User: The target is the HPt domain-containing protein from Fodinibius.

Target sequence: MTDLSYLREIAMGDDSIVIEATEAFLENTPATIENIQKYYKDGEWQKLYKQAHKIKPNLKYMGMERAHELILDIEEQANTGKISDDLGDKISEFCSLNKQALKELSDKIEALKA

Starting antibody Fv, numbered sequentially along each chain: VH: QVQLVQSGAEVKKPGASVKVSCKASGYTFTKSYIHWVRQAPGQGLEYMGWIDAGDGETNYAQKFQGRVTMTRDTSISTVYMEVRRLRSDDTAVYYCATQYIFLLVWGQGTLVTVSS VL: DIVMTQSPSSLSASVGDRVTITCRASQNIESDLHWYQHEPGKAPKLLIYAASKLAGGVTSRFSGSGSGTDFTLTISTLQPEDFATYYCLQSDEDPFTFGGGTKVDIK

Predicted starting complex, target first:
């Protein structure tokens, strides 16, 4: 559910760029997920928008297609303030996908460092 | 092997439009964002905006909103940047660049000269 | 828009000198600050990304430091090839914005 091939393409053979980009994702994503859940619960739509907007490119870079589809919708709803009844479910799915990705990426980074 | 190749230099009159192309190769085009930066003679670098090559979403710096349009053609891995209603102060070298979290790979630049 | 104030706007230095260039952001941009070298007639070249990380293939004479609002690029031992204009770029918030540049001339 993650794919580092794009990062390898643009890193042009420099695994340190792939490792650093992936480590930054591993480091920042737990707090981002927590903030997205908090801002949704509190109705802080502009803060939710900012979190969604900032993580969005990284999901593409990590090959997380479904998580990217979800964040596009979360971002759009947060931007307009027109919140669907099922946004909470979409956020729950988004967080679950990211938790799985964190484990996968941690394993992949270990393999790259070996 | 990752490469951005831009179209050639252009000379335009005030009031005209210019469309600069940027062709990407060596990587998965639709996963990238393409950024545009220009530099007028004797001036610093000026950020213009970006386009998501995958879905066509754009973001323009305020100075260019309403005059600049960015589009892409995924079948040929190419982005276009159009500036309308050209003025003499739009004379500049225009660069496309792509990035993960920074502008790593740059095109060679396209000189656009606007003169009456 | 985030304003990046870069100083000095120009400087003259001798080969071998230690050169320091600063950027100040109008708001907290964490470490989303990057440094570029630009020579006329060439595309800009990435030197430092994420405030302090050296780009691949860039000489270790270049280093970056800072976080939040205050950032520094240092050239430890200036060489003739470092004769260029240097720019900071923030990527924390759209639109990205460049500093005004620092032109480094050799005495």
């Amino acid at each position: 559910m993650t794919d580092l091939s794009y990062l390898r393409e643009i890193a042009m053979g420099d695994d340190s760029i792939v490792i650093e980009a992936t480590e930054a994702f591993l480091e920042n994503t737990p707090a981002t997920i927590e903030n997205i859940q908090k801002y949704y619960k509190d109705g802080e739509w502009q803060k939710l928008y900012k979190q969604a907007h900032k993580i969005k490119p990284n999901l593409k870079y990590m090959g997380m297609e479904r998580a990217h589809e979800l964040i596009l919708d979360i971002e759009e709803q947060a931007n307009t303030g027109k919140i669907s009844d099922d946004l909470g479910d979409k956020i729950s799915e988004f967080c679950s996908l990211n938790k799985q990705a964190l484990k996968e990426l941690s394993d992949k980074i270990e393999a790259l460092k070996a | 092997q990752v490469q951005l190749v831009q179209s050639g230099a252009e000379v335009k009159k005030p009031g005209a439009s210019v469309k600069v192309s940027c062709k990407a190769s060596g990587y998965t085009f639709t996963k990238s964002y393409i950024h545009w930066v220009r530099q007028a003679p004797g001036q610093g670098l000026e950020y213009m905006g970006w386009i998501d090559a995958g879905d066509g979403e754009t973001n323009y710096a305020q100075k260019f909103q309403g005059r600049v349009t960015m589009t892409r053609d995924t079948s040929i891995s190419t982005v276009y940047m159009e500036v309308r209603r050209l003025r003499s102060d739009d004379t500049a070298v225009y660069y496309c660049a792509t990035q993960y979290i920074f502008l790593l790979v740059w095109g060679q630049g396209t000189l656009v000269t606007v003169s009456s | 828009d985030i304003v990046m104030t870069q100083s000095p706007s120009s400087l003259s230095a001798s080969v071998g000198d230690r050169v320091t260039i600063t950027c100040r952001a109008s708001q907290n941009i964490e470490s989303d600050l990057h440094w570029y070298q630009h020579e006329p007639g060439k595309a800009p070249k990435l030197l430092i990304y994420a405030a302090s990380k050296l780009a691949g293939g860039v000489t270790s004479r270049f280093s970056g430091s800072g976080s939040g609002t205050d950032f520094t690029l240092t050239i430890s031992t200036l060489q003739p090839e470092d004769f260029a204009t240097y720019y900071c770029l923030q990527s924390d918030e759209d639109p990205f914005t460049f500093g005004g540049g620092t032109k480094v001339d050799i005495k």

Advisor: All structures and outcomes here are computed, with each effect judged from a predicted interface and none measured in a lab.

User: What does heavy-chain D52S, in CDR-H2, do?

Advisor: It is predicted to weaken binding. D52 forms a salt bridge with target K60, whereas serine offers only a hydrogen bond. Losing the charge pairing probably costs more than new packing elsewhere returns. D52 stays.

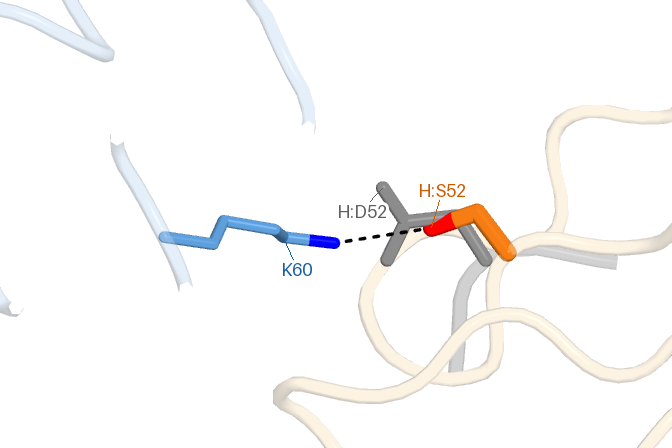
Heavy-chain D52S near target K60, with the old side chain gray, the new one orange and target residues blue. Dashes in these pictures mark polar contacts in a single prediction; the text counts only contacts that most of the models share.

User: What about heavy-chain Y100V, in CDR-H3?

Advisor: Predicted affinity rises, and this becomes the running best. Tyrosine lies against target L7, A21 and Y61, with a backbone hydrogen bond to Y61. Valine touches target I10 instead, while heavy-chain I101 reaches target A21. A smaller hydrophobic side chain may let the loop settle better against these helices.

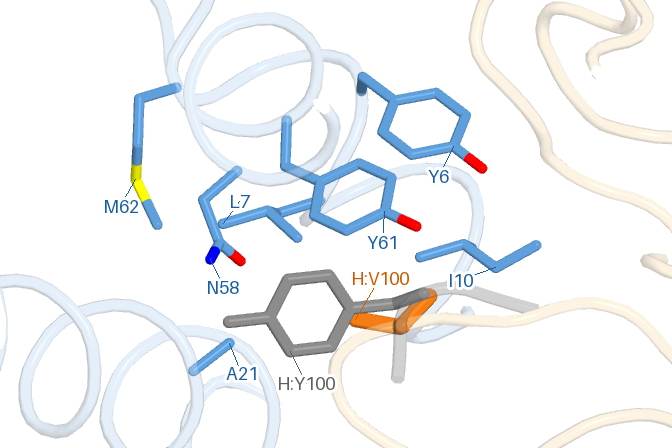
Heavy-chain Y100V among target L7, I10, A21 and Y61.

User: And heavy-chain Y33D with light-chain D32N, each in its chain's first CDR?

Advisor: The pair is far less likely to bind, by the model, and is dropped. Aspartate loses the tyrosine's packing on target P57, asparagine gives up the salt bridge to target K54, and the pose shifts. Either loss could be responsible.

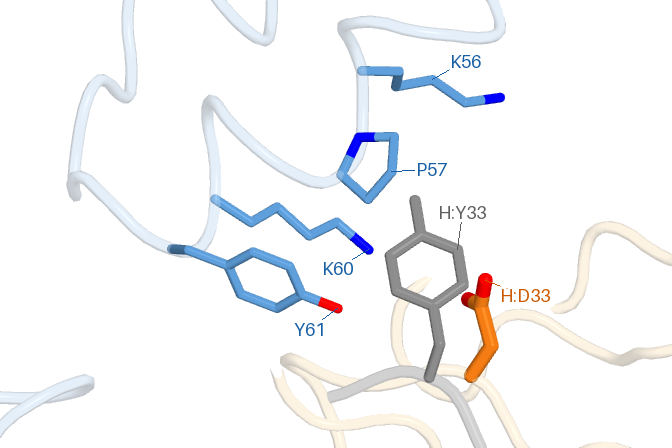
Heavy-chain Y33D near target K56, P57, K60 and Y61.

User: How does heavy-chain Q99S in CDR-H3 fare with light-chain A55K in CDR-L2?

Advisor: The predicted effect is positive, so both join the running best. Glutamine bonds to target Y61 through the backbone, while serine makes a hydrogen bond of its own to it. Lysine reaches target I17, which alanine does not steadily touch. Heavy-chain V100 also picks up target L7. This step cannot separate the two substitutions' contributions.

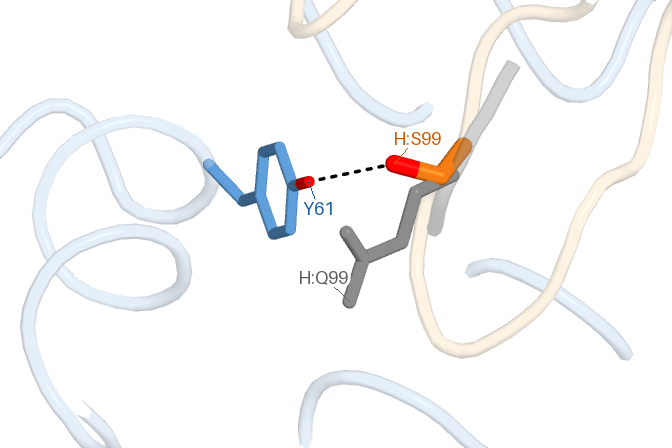
Heavy-chain Q99S beside target Y61.

User: What if heavy-chain V100Y and L104M, in CDR-H3, come with light-chain G56A, in CDR-L2?

Advisor: Predicted affinity falls sharply, and the running best stands. Tyrosine trades target I10 for A21 and Y61, and methionine trades target I10 for A11. Alanine adds packing and a backbone hydrogen bond at target D14, but heavy-chain S99 loses its bond to target Y61. Pulling away from I10 is a plausible cause.

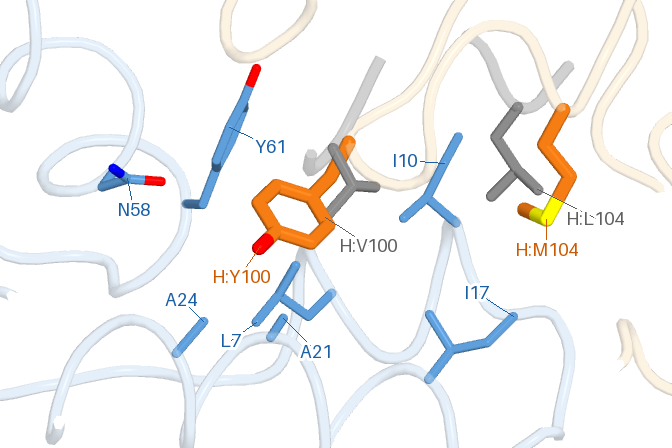
Heavy-chain V100Y and L104M around target L7, I10, I17, A21 and Y61.

User: What does light-chain G56A do alone?

Advisor: Predicted affinity is essentially unchanged, and it is not kept. Alanine rests on target D14, which glycine only grazes, but the contact seems to add little. This points to the heavy-chain substitutions as the source of the previous drop.

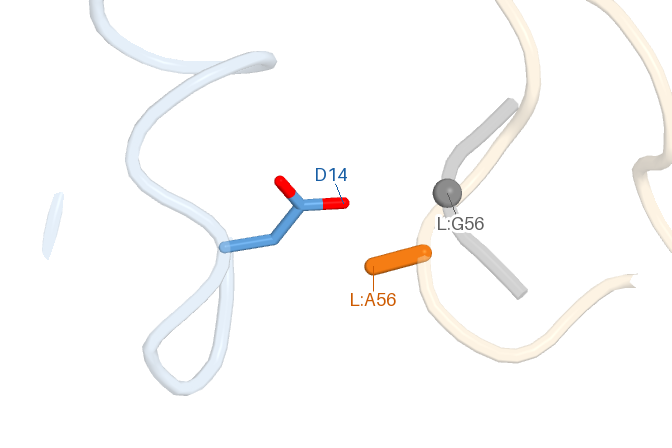
Light-chain G56A beside target D14.

User: What happens with heavy-chain Y33R?

Advisor: The predicted effect is neutral, so Y33 stays. Tyrosine covers target P57, K60 and Y61. Arginine keeps only P57 and brings its positive charge near target K56. Its long side chain may replace enough of the ring's packing, with new light-chain contacts around target I17 and E20 perhaps offsetting the losses.

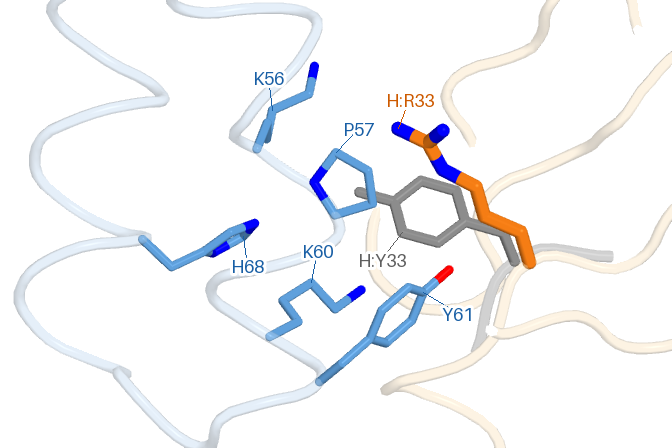
Heavy-chain Y33R near target K56, P57, K60 and Y61.

User: And heavy-chain S99D?

Advisor: That substitution is predicted to weaken binding and is set aside. Serine's hydrogen bond to target Y61 gives way to a backbone one. Aspartate gains no salt bridge, so the cost may come from placing an unpaired charge beside a largely hydrophobic patch.

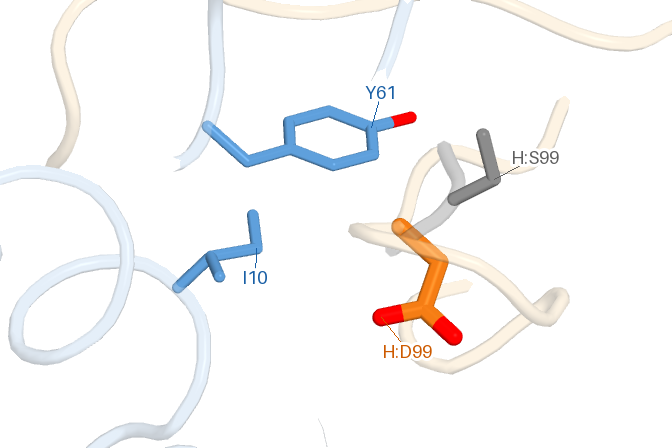
Heavy-chain S99D near target I10 and Y61.

User: How about heavy-chain K31Y and Y33D in CDR-H1, together with S99G?

Advisor: By the model, this design is much less likely to bind, and none of it carries forward. Tyrosine at 31 packs on target Y6 as lysine does. Aspartate at 33 loses target P57, K60 and Y61, and glycine at 99 loses the hydrogen bond to Y61. Y33D appears in two large drops, which makes it a suspect, though it is not isolated in either.

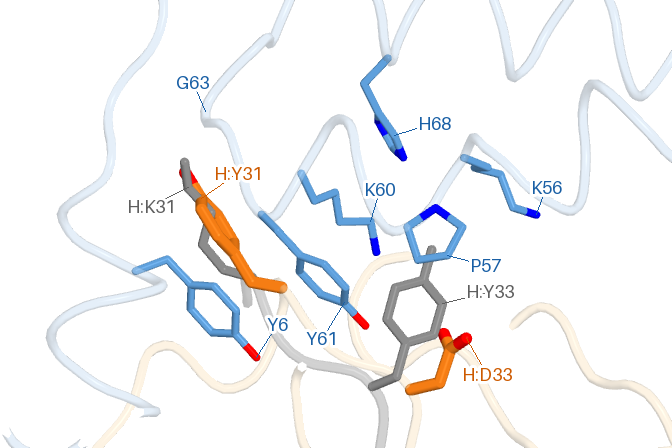
Heavy-chain K31Y and Y33D near target Y6, P57, K60 and Y61.

User: What does heavy-chain S99I do?

Advisor: Predicted affinity holds about level, and serine stays. Isoleucine bonds to target Y61 through the backbone, as aspartate does, yet without the penalty. That suggests serine's hydroxyl is dispensable and that aspartate's trouble is its charge.

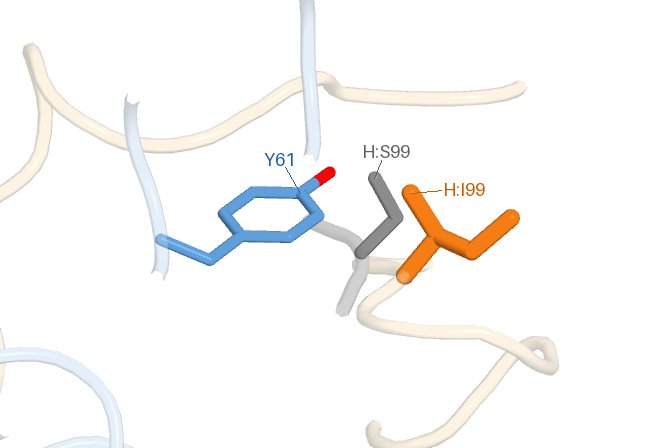
Heavy-chain S99I beside target Y61.

User: What about heavy-chain S32I in CDR-H1 with F102W in CDR-H3?

Advisor: The predicted effect is strongly negative, so both are discarded. Isoleucine touches target Y6 just as serine does, but tryptophan largely loses phenylalanine's packing on target I17. Heavy-chain Y27 also comes away from target Y6 and E9, and heavy-chain T98 from target I10. Added bulk at either position may disturb a close fit.

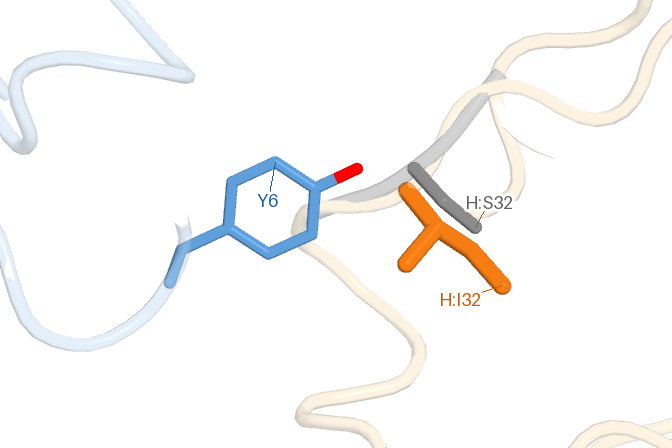
Heavy-chain S32I beside target Y6.

User: And heavy-chain I101Q in CDR-H3, with light-chain Y49I in the framework and light-chain G56A?

Advisor: Together they are predicted to strengthen binding, and all three enter the running best. At 101, isoleucine only packs on target E20 and A21, whereas glutamine packs on A21 and N58 and hydrogen-bonds to both N58 and the A21 backbone. Light-chain 49 keeps its contact with target E20, and light-chain 56 still only brushes target D14. Glutamine's amide is the likeliest contributor, though it is not tested alone.

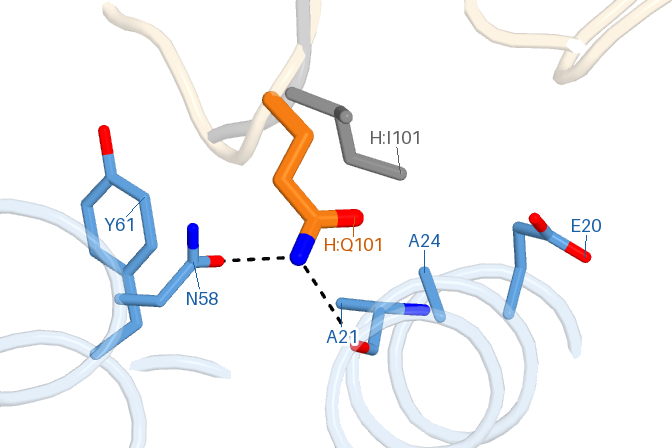
Heavy-chain I101Q among target E20, A21, A24, N58 and Y61.

User: What happens with heavy-chain V100Y and Q101I together?

Advisor: Predicted affinity falls steeply, leaving the running best in place. Tyrosine keeps target L7 and adds A21 and a backbone bond to Y61, but isoleucine loses glutamine's hydrogen bonds and scarcely touches the target. The large ring may be taking the space beside A21 that residue 101 otherwise uses.

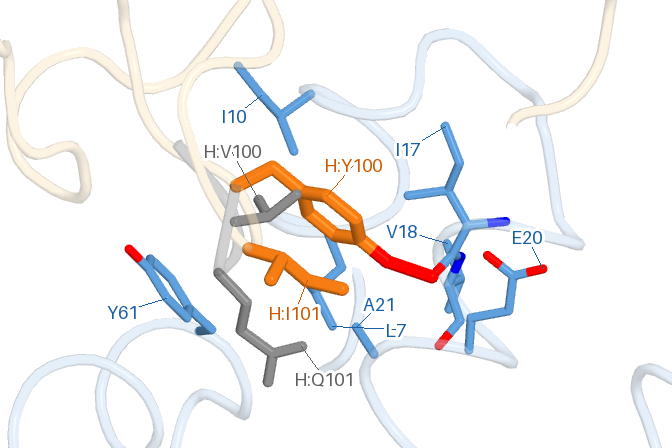
Heavy-chain V100Y and Q101I near target L7, I10, A21 and Y61.

User: What does heavy-chain Y27W, in CDR-H1, do?

Advisor: It makes no real difference to predicted affinity and is not kept. Both rings pack on target Y6, E9 and I10, so the larger one finds no new partner.

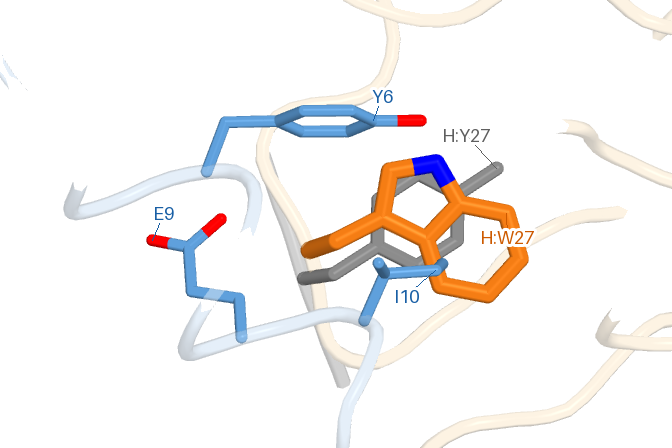
Heavy-chain Y27W against target Y6, E9 and I10.

User: And heavy-chain Y27W with heavy-chain V105N in CDR-H3 and light-chain A56Y?

Advisor: This design is about as likely to bind as the running best, by the model, and does not replace it. Tryptophan keeps the same contacts, asparagine exchanges valine's packing on target I10 for a hydrogen bond to its backbone, and tyrosine lies more fully against target D14. These positions seem tolerant, though opposing effects could cancel.

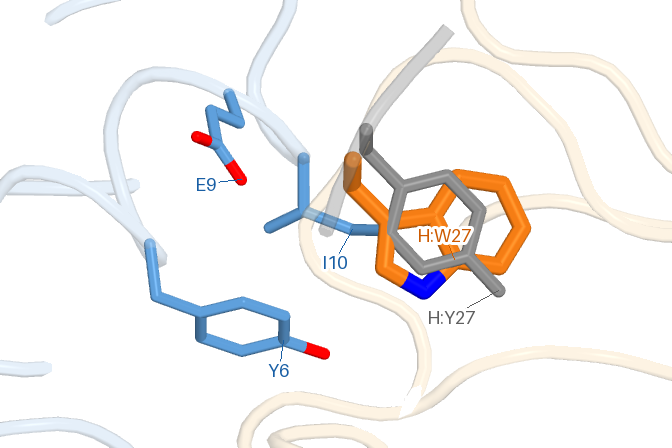
Heavy-chain Y27W next to target Y6, E9 and I10.

User: Which design comes out best overall?

Advisor: The one with heavy-chain Q99S, Y100V and I101Q and light-chain Y49I, A55K and G56A. Its predicted affinity is far above that of the start, and its interface is modelled with confidence.

Its sequence: VH: QVQLVQSGAEVKKPGASVKVSCKASGYTFTKSYIHWVRQAPGQGLEYMGWIDAGDGETNYAQKFQGRVTMTRDTSISTVYMEVRRLRSDDTAVYYCATSVQFLLVWGQGTLVTVSS VL: DIVMTQSPSSLSASVGDRVTITCRASQNIESDLHWYQHEPGKAPKLLIIAASKLKAGVTSRFSGSGSGTDFTLTISTLQPEDFATYYCLQSDEDPFTFGGGTKVDIK

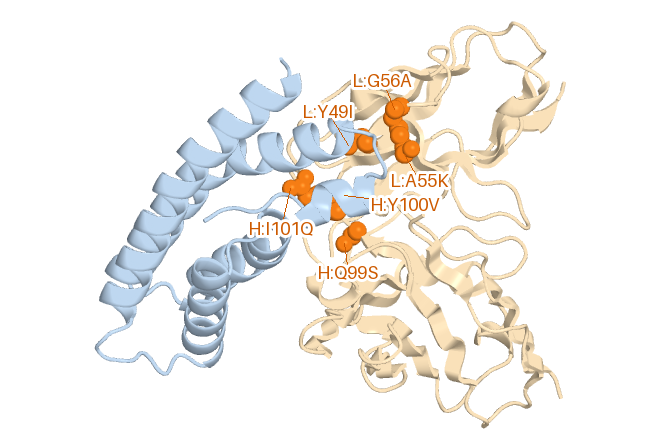
The whole final complex, with the target pale blue, the binder pale orange and side chains that differ from the start as orange spheres.

User: What does this target want from a binder?

Advisor: The predictions favor close packing on the target's helical patch of Y6, L7, I10, I17, A21 and Y61, mostly from CDR-H1 and CDR-H3. On the heavy chain, that means an aromatic ring at 27, an uncharged residue at 99 and compact valine at 100. The best design also has heavy-chain Q101 hydrogen-bonding to target A21 and N58, and heavy-chain F102 and L104 against target I17. Heavy-chain 33 seems to need enough reach to cover target P57, which tyrosine and arginine both have.

Around that patch, the predictions favor complementary charges, most clearly heavy-chain D52 against target K60. The best design also pairs heavy-chain E57 with target K56, light-chain D92 with target K54, and light-chain K53 with target E20.

They argue against removing the charge at heavy-chain 52, or placing aspartate at heavy-chain 99 or tyrosine at heavy-chain 100. Heavy-chain Y33D and the bulkier S32I and F102W pair also look unfavorable, though those appear only in combination. Extra contact with target D14 brings no clear predicted gain.